Researcher: The target is head decoration protein: MNTLIKGTEAACGTDAAGASTFGSATVVRLVNNSATARLVTVIDEVGGSTTIGTFTLPGNKVEFVEKKPTEAIFAANAAVLGAKAGYTIS

The starting antibody Fv, numbered sequentially along each chain, is: VH: QVQLVQSGAEVKKPGSSVKVSCKASGGTFSDLRISWVRQAPGQGLEWMGGIVAFDGTTNYAQKFQGRVTITADESSAYMELSSLRSEDTAVYYCATPDPNGYISGFAYWGQGTLVTVSS VL: DIQMTQSPSTLSASVGDRVTITCRASQNITNNLAWYQQKPGKAPNLLIYKATNLHTGVPSRFSGSGSGTEFTLTISSLQPDDLATYYCQQSHSRRTFGQGTKVEVK

This is the structural model for those sequences.
């Protein structure tokens, strides 16, 4: 199974008001482009108050996050960058 | 440094619509999260909604849901308010957080656009 | 929507006074709070972001404190240039401004 990159990488916002769905992505590739561990938060919708989940993304690490198309992501710092992604069937 | 320049003042009749533009320069537009804030004469600040420039995701205050539409192109954001009433007379600002570091407070503001709604 | 309530609505103070403005949120917003200063006829200026962080170029006499539901903006020694209206804003769920606090000369 190979990863597809389906969108341009962009910085996460740092609160719910700045969160993005990354183009209604169902998979988002996140990289922490800093040495400091950063909390990542998934919420029910852009600007929403319902937290779906959180996790710590270690410095210089990559994580792939599955989410509903309407759910949004923000991080503790804009050094966390996201891109719309998917998987190939091979 | 980001700079936001808005379109000029407008005089509108009740029931019509207005579209205010906000041109950004001095940075990468796709990194911005443009919001619209209005202020009626002698009143406080009121957030209307915002747009994430890189993917067009929008988010509106409940009060304006259904009447406001926020859009963007490669360098500008737009706010359209429909079904205008005299209570919509206000200065309309665009604003954005600094796109770096801790993106939260509105570090950059447009000069404001006065929209007057009168019969 | 999260309601933001500022107090007092109007504050009279003398140059040199310590000024304290309070902002209360209707629910826990963690540290997702900003403070702005606005002078008549001008756009607001950002003072504080994430409750406690001083925005670049803002004088050190301004400070922010608080978390959760109660937040404070403090001016340690009021200057003539600080006579303005001050607003808090939450960004925890959408964005909501407080109603403002006007600081006047006594």
């Amino acid at each position: 199974m190979n990863t597809l990159i389906k969108g341009t990488e962009a910085a996460c916002g740092t609160d719910a008001a700045g969160a993005s769905t990354f183009g209604s992505a169902t998979v988002v590739r996140l990289v922490n482009n800093s040495a400091t561990a950063r909390l990542v938060t998934v919420i029910d919708e852009v600007g929403g108050s319902t937290t779906i989940g959180t996790f710590t993304l270690p410095g210089n690490k990559v994580e792939f996050v599955e989410k509903k198309p309407t759910e949004a992501i923000f991080a503790a710092n804009a050094a966390v960058l996201g891109a719309k992604a998917g998987y190939t069937i091979s | 440094q980001v700079q936001l320049v808005q379109s000029g003042a407008e005089v509108k009749k009740p029931g019509s619509s207005v579209k205010v533009s906000c041109k950004a320069s001095g940075g990468t537009f796709s990194d911005l999260r443009i919001s619209w804030v209005r202020q009626a004469p002698g009143q406080g600040l009121e957030w209307m909604g915002g747009i994430v420039a890189f993917d067009g995701t929008t988010n509106y205050a409940q009060k304006f849901q259904g009447r406001v539409t926020i859009t963007a192109d490669e360098s500008s954001a737009y706010m359209e308010l429909s079904s205008l009433r005299s209570e919509d007379t206000a200065v309309y600002y665009c604003a954005t957080p600094d796109p770096n570091g801790y993106i939260s407070g509105f570090a950059y503001w447009g000069q404001g656009t006065l929209v007057t709604v009168s019969s | 929507d999260i309601q933001m309530t500022q107090s007092p609505s109007t504050l009279s103070a003398s140059v040199g006074d310590r000024v304290t403005i309070t902002c209360r949120a209707s629910q826990n917003i963690t540290n997702n709070l900003a403070w702005y200063q606005q002078k008549p006829g001008k756009a607001p200026n950002l003072l504080i972001y994430k409750a406690t962080n001083l925005h670049t170029g803002v004088p050190s006499r301004f400070s922010g404190s608080g978390s959760g539901t109660e937040f404070t903006l403090t001016i340690s020694s009021l200057q003539p240039d600080d006579l303005a209206t001050y607003y808090c804003q939450q960004s925890h769920s959408r964005r909501t401004f407080g109603q403002g606090t006007k600081v006047e000369v006594k």

All structures and changes in binding discussed here are predictions, not measurements.

What does heavy-chain G101R + light-chain R94Q do?

Modeller: This mutant is expected to be a much weaker binder. In the starting design, heavy-chain Gly101 makes a backbone hydrogen bond with target Ala78, while light-chain Arg94 forms a salt bridge with target Glu45 and a backbone hydrogen bond with target Gly47. The mutant has no reliable pose. Glutamine cannot supply the salt bridge's positive charge, but either replacement could be responsible.

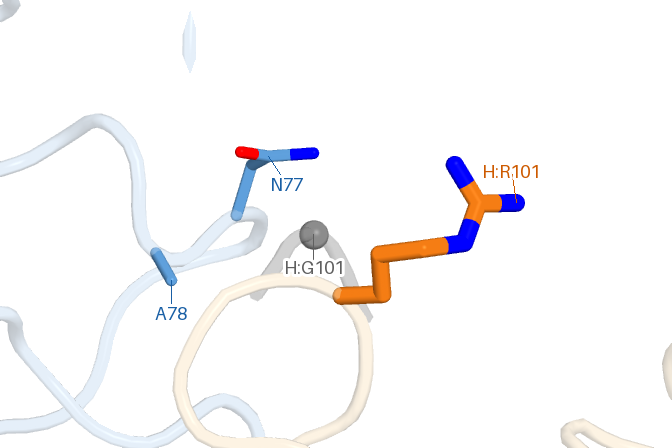
Heavy-chain G101R laid onto the earlier pose near target Asn77 and Ala78, with the old side chain gray, the new one orange and target residues blue. Dashes in these pictures mark polar contacts in a single prediction; the text goes by what most predictions agree on, which may be fewer bonds.

Researcher: What about light-chain S91I?

Modeller: It is predicted to be very harmful. Ser91, in CDR-L3, hydrogen-bonds to target Asp15 and pairs its backbone with target Ala17. With isoleucine, the placement of the antibody becomes uncertain. A branched hydrocarbon probably suits this spot poorly, since it offers the aspartate no hydrogen bond.

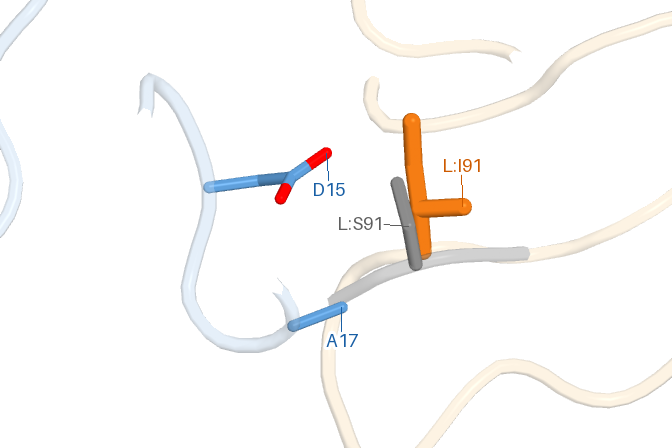
Light-chain S91I laid onto the earlier pose near target Asp15 and Ala17.

Researcher: And heavy-chain D55S?

Modeller: That is expected to hurt badly. Asp55, in CDR-H2, hydrogen-bonds to target Ser20 and to the backbone of target Phe22 and Gly23. No dependable complex emerges with serine, whose short, neutral side chain presumably cannot serve several partners as a carboxylate can.

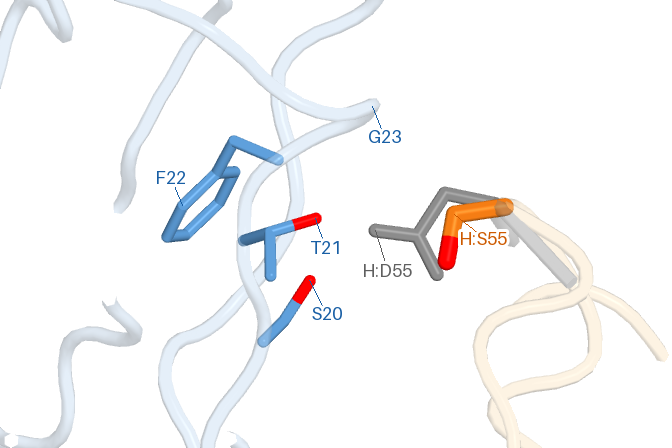
Heavy-chain D55S laid onto the earlier pose beside target Ser20 through Gly23.

Researcher: How does heavy-chain D55F + G101I fare?

Modeller: It is expected to be a far weaker binder, and its pose is unresolved. Phenylalanine cannot reproduce the hydrogen bonds of Asp55, and isoleucine adds bulk where Gly101 meets target Ala78. Losing the aspartate may be enough, given the serine result, so this says little about isoleucine.

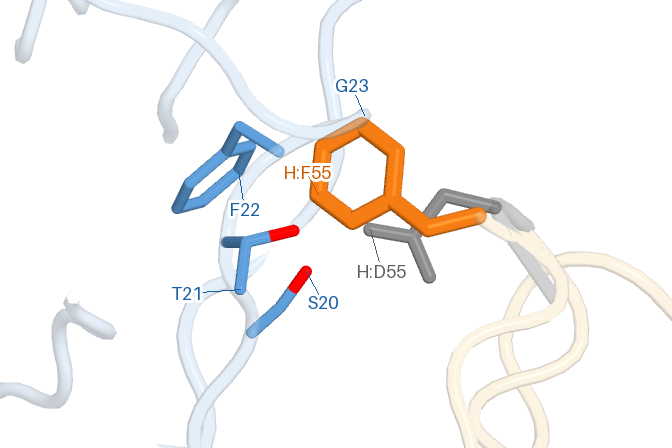
Heavy-chain D55F laid onto the earlier pose beside target Ser20 through Gly23.

Researcher: What happens with heavy-chain N59R + light-chain S93D?

Modeller: The pair is predicted to be very harmful. Heavy-chain Asn59 originally rests against target Val46, and light-chain Ser93 hydrogen-bonds to the backbone of target Gly47 and touches target Ser49. Both replacements bring charge to this stretch, but with no trustworthy pose, their effects cannot be separated.

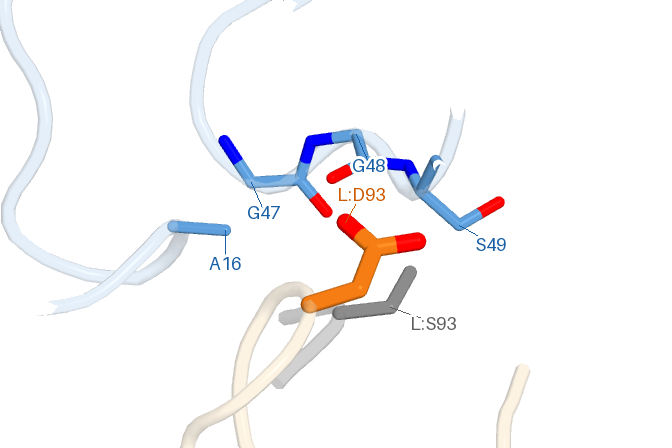
Light-chain S93D laid onto the earlier pose near target Ala16, Gly47, Gly48 and Ser49.

Researcher: And light-chain S93D alone?

Modeller: Even alone, it is expected to hurt a great deal. Asp93 lies against target Gly48 and Ser49 and hydrogen-bonds to Ser49. However, the bond to target Gly47 disappears, as does the backbone bond between light-chain Ser91 and target Ala17. The aspartate seems to gain its contacts by unsettling the rest of the loop.

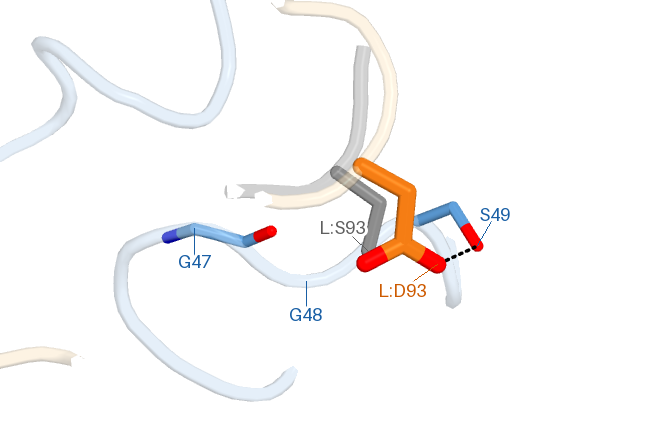
Light-chain S93D beside target Gly47, Gly48 and Ser49.

Researcher: What about light-chain S93T + R94S?

Modeller: This is expected to be a much weaker binder. Threonine keeps the hydroxyl of Ser93 but adds a branch, and serine lacks the reach and charge that Arg94 uses to engage target Glu45. The new contacts are uncertain, so the missing salt bridge is only a plausible cause.

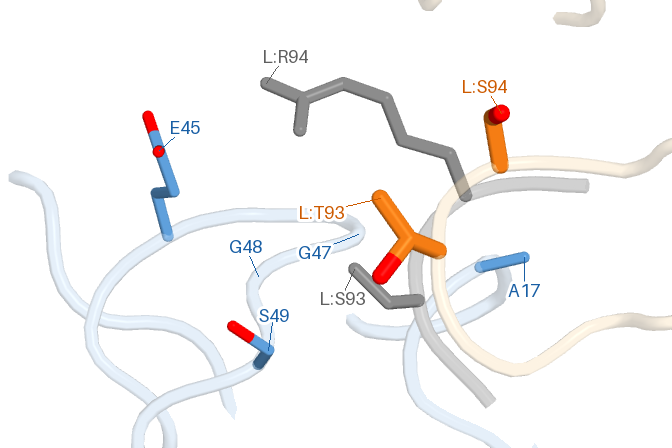
Light-chain S93T + R94S with target Ala17, Glu45, Gly47, Gly48 and Ser49.

Researcher: And light-chain R94T + R95L?

Modeller: Together they are predicted to be very harmful. They remove both the partner of target Glu45 and Arg95, which sits against target Ala17, and no convincing pose results. Every mutant lacking Arg94 fares poorly, suggesting that it matters, though each carries another replacement too.

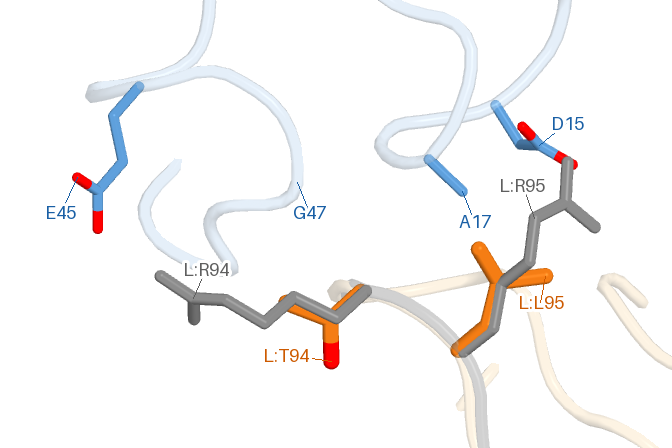
Light-chain R94T + R95L laid onto the earlier pose near target Asp15, Ala17, Glu45 and Gly47.

Researcher: What does heavy-chain I103Y + light-chain S93G do?

Modeller: It is expected to be a stronger binder, and becomes the running best. Heavy-chain Ile103 makes a backbone hydrogen bond to target Thr14 and leans on target Ala78, whereas tyrosine only grazes Thr14. Light-chain Gly93 gives up serine's hydrogen bond and just brushes target Ala16, Ala17 and Gly47.

Elsewhere, light-chain Lys50 gains a salt bridge with target Asp15, heavy-chain Asn59 hydrogen-bonds to the backbone of target Val46, and heavy-chain Asp55 settles against target Gly23. Heavy-chain Thr57 leaves target Val46, and heavy-chain Gly101 loses its bond to target Ala78. The benefit may come from this resettling, and neither replacement can be credited alone.

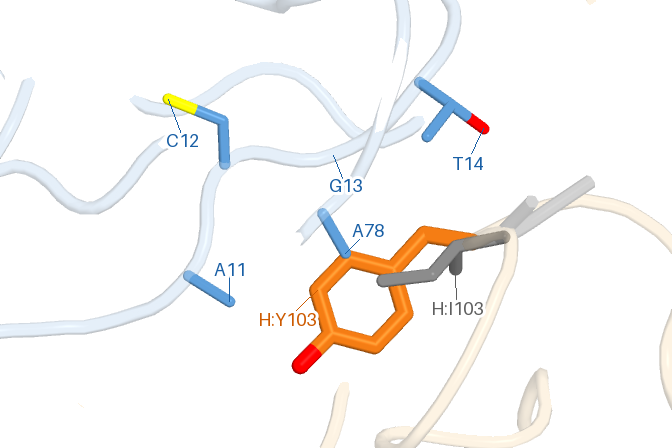
Heavy-chain I103Y near target Ala11 through Thr14 and Ala78.

Researcher: On that running best, what about light-chain K50R?

Modeller: It is expected to hurt severely. Lys50, in CDR-L2, has the salt bridge with target Asp15 and a hydrogen bond to the backbone of target Thr14. Arginine holds no lasting target contact, although heavy-chain Tyr102 and Tyr103 gain contacts with target Thr14 and Gly18, respectively. The charge is unchanged, so the larger, flat tip of arginine may fit poorly here.

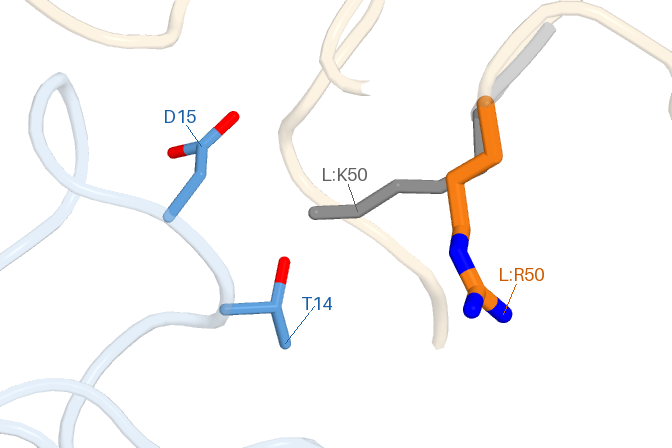
Light-chain K50R with target Thr14 and Asp15.

Researcher: How does heavy-chain F54A + G101T compare?

Modeller: This pair is predicted to be helpful, and joins the running best. Phe54 covers target Ala10, Ser20 and Phe22, while alanine scarcely reaches Ala10. Gly101 only skims target Ala78, and threonine skims both Ala78 and target Thr14. Heavy-chain Thr57 now rests on target Thr21, and heavy-chain Tyr103 on target Thr14.

Meanwhile, heavy-chain Arg33 stops packing against target Gly18, and light-chain Lys50 loses both its bonds, so those bonds are apparently dispensable. The contacts do not readily explain the gain, or show which replacement provides it.

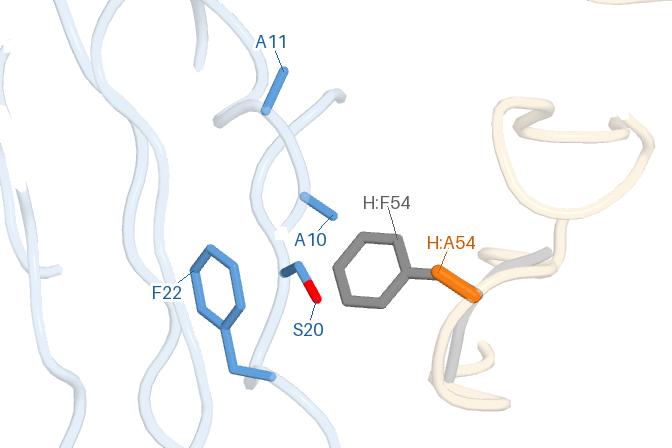
Heavy-chain F54A near target Ala10, Ala11, Ser20 and Phe22.

Researcher: What about heavy-chain S104G + light-chain G93Q?

Modeller: The mutant is expected to be a far weaker binder than the running best. Heavy-chain Ser104 hydrogen-bonds to target Asp15, and glycine, lacking the hydroxyl, is left faintly touching Asp15 and Thr14. Light-chain Gln93 reaches target Ser49, and light-chain Lys50 regains its bond to target Thr14, but these evidently do not compensate.

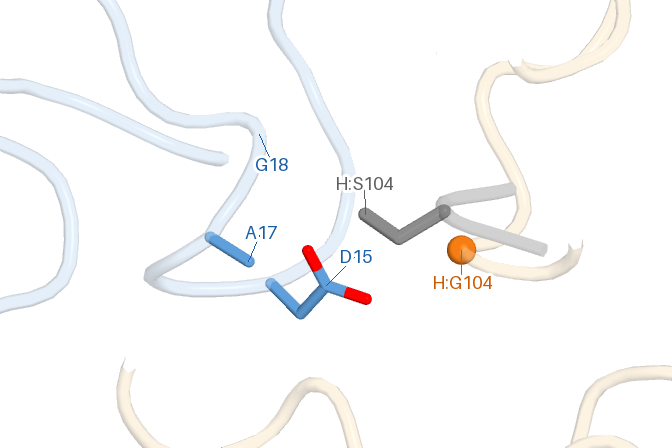
Heavy-chain S104G near target Asp15, Ala17 and Gly18.

Researcher: And heavy-chain S104G + light-chain G93S?

Modeller: That too is predicted to be very harmful. Light-chain Ser93 recovers its original contacts with target Gly47 and Ser49, light-chain Lys50 again bonds to target Thr14, and heavy-chain Thr57 moves from target Thr21 to Val46. The Ser104 bond to target Asp15 is missing from both mutants, making it a likely cause, though replacing Gly93 could also be costly.

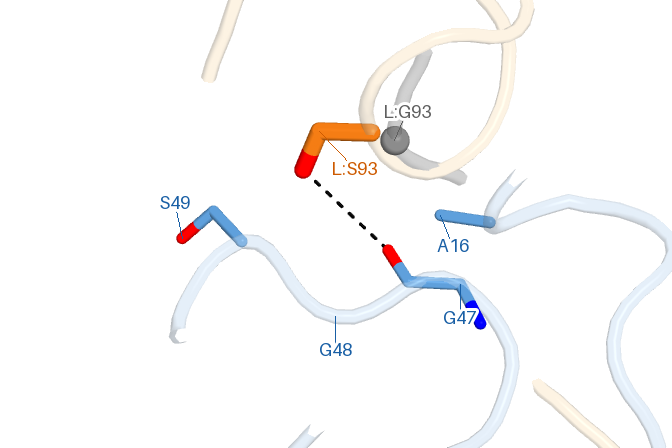
Light-chain G93S near target Ala16, Gly47, Gly48 and Ser49.

Researcher: What happens with heavy-chain Y103N + light-chain G93P?

Modeller: It is expected to hurt greatly. Heavy-chain Asn103 hardly meets target Thr14, where tyrosine sits snugly, and light-chain Pro93 contacts target Ser49. Heavy-chain Asp55 switches its hydrogen bond from target Ser20 to Thr21 and leaves Phe22, and heavy-chain Thr57 comes off target Thr21. Heavy-chain Arg33 gains contacts with target Gly18 and Ala19. Either the lost ring or proline's rigid backbone could drive this shift.

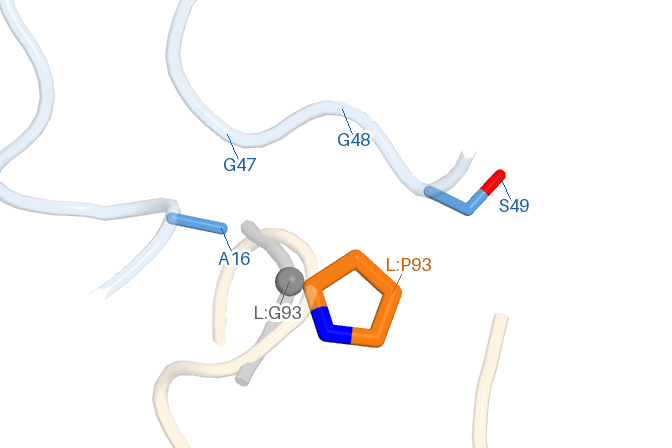
Light-chain G93P near target Ala16, Gly47, Gly48 and Ser49.

Researcher: And light-chain H92N?

Modeller: It is predicted to be harmless but no real gain, so His92 stays. Histidine and asparagine both make only glancing contact with target Ala16 and Gly48, which probably explains the indifference.

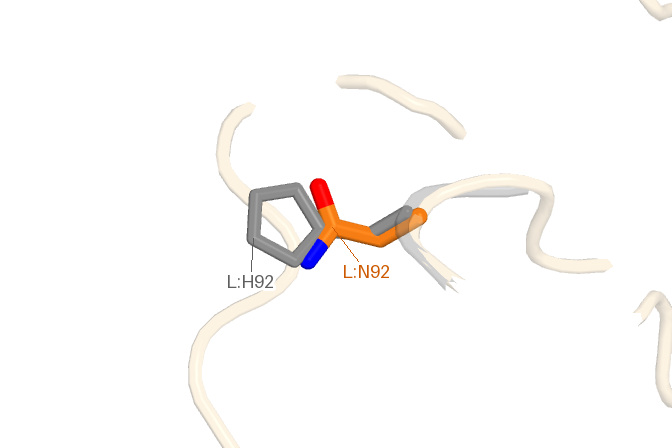
Light-chain H92N, with no target residue close enough to be drawn.

Researcher: What does heavy-chain Y102Q do?

Modeller: It is expected to help, and is carried into the running best. Tyr102, in CDR-H3, lies against target Ala11 and Ala78, and its backbone hydrogen-bonds to target Thr14. Glutamine keeps that bond and the Ala78 contact but lets go of Ala11. A slimmer, more flexible side chain may fit more easily, though no new contact accounts for the gain.

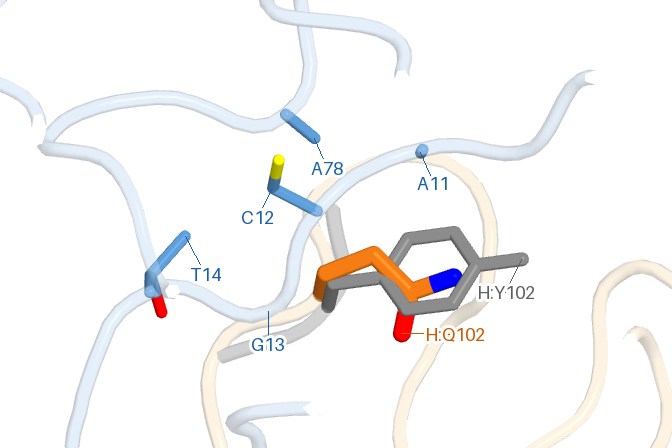
Heavy-chain Y102Q near target Ala11 through Thr14 and Ala78.

Researcher: And heavy-chain N59A?

Modeller: It is expected to be neither a stronger nor a weaker binder, and Asn59 is retained. Alanine still touches target Val46 but cannot hydrogen-bond to its backbone, while heavy-chain Thr57 picks up contact with target Ser20. The asparagine's bond therefore seems optional.

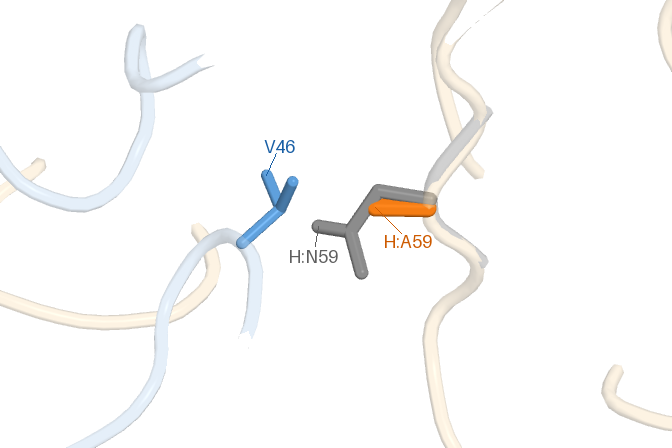
Heavy-chain N59A beside target Val46.

Researcher: Which design is best overall?

Modeller: The one carrying heavy-chain F54A + G101T + Y102Q + I103Y and light-chain S93G. It has a confidently modelled interface and is expected to be a much stronger binder than the start.

Its sequence is: VH: QVQLVQSGAEVKKPGSSVKVSCKASGGTFSDLRISWVRQAPGQGLEWMGGIVAADGTTNYAQKFQGRVTITADESSAYMELSSLRSEDTAVYYCATPDPNTQYSGFAYWGQGTLVTVSS VL: DIQMTQSPSTLSASVGDRVTITCRASQNITNNLAWYQQKPGKAPNLLIYKATNLHTGVPSRFSGSGSGTEFTLTISSLQPDDLATYYCQQSHGRRTFGQGTKVEVK

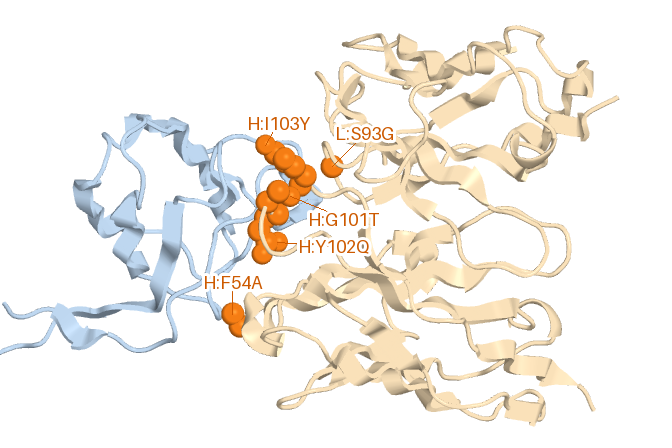
The whole final complex, with the target pale blue, the binder pale orange and side chains that differ from the start as orange spheres.

Researcher: So what does this target want from a binder?

Modeller: The predictions favor well-placed polar groups. Target Asp15 takes hydrogen bonds from two small hydroxyls, light-chain Ser91 and heavy-chain Ser104. The target loop from Ser20 to Gly23 suits a carboxylate at heavy-chain 55, supported by heavy-chain Thr57. Target Glu45 pairs with light-chain Arg94, while heavy-chain Arg33 bonds to the backbone of target Ala11 and Gly18, and light-chain Arg95 rests on target Ala17.

Around target Thr14 and Ala78, the predictions favor glutamine over tyrosine at heavy-chain 102. Heavy-chain Tyr103 with light-chain Gly93, and heavy-chain Ala54 with Thr101, are supported only as pairs. Light-chain 92 tolerates asparagine, and heavy-chain 59 tolerates alanine.

The predictions argue against replacing heavy-chain Asp55, and against isoleucine at light-chain 91, aspartate at light-chain 93 and arginine at light-chain 50. Removing light-chain Arg94 or heavy-chain Ser104 also looks risky, although neither is changed alone.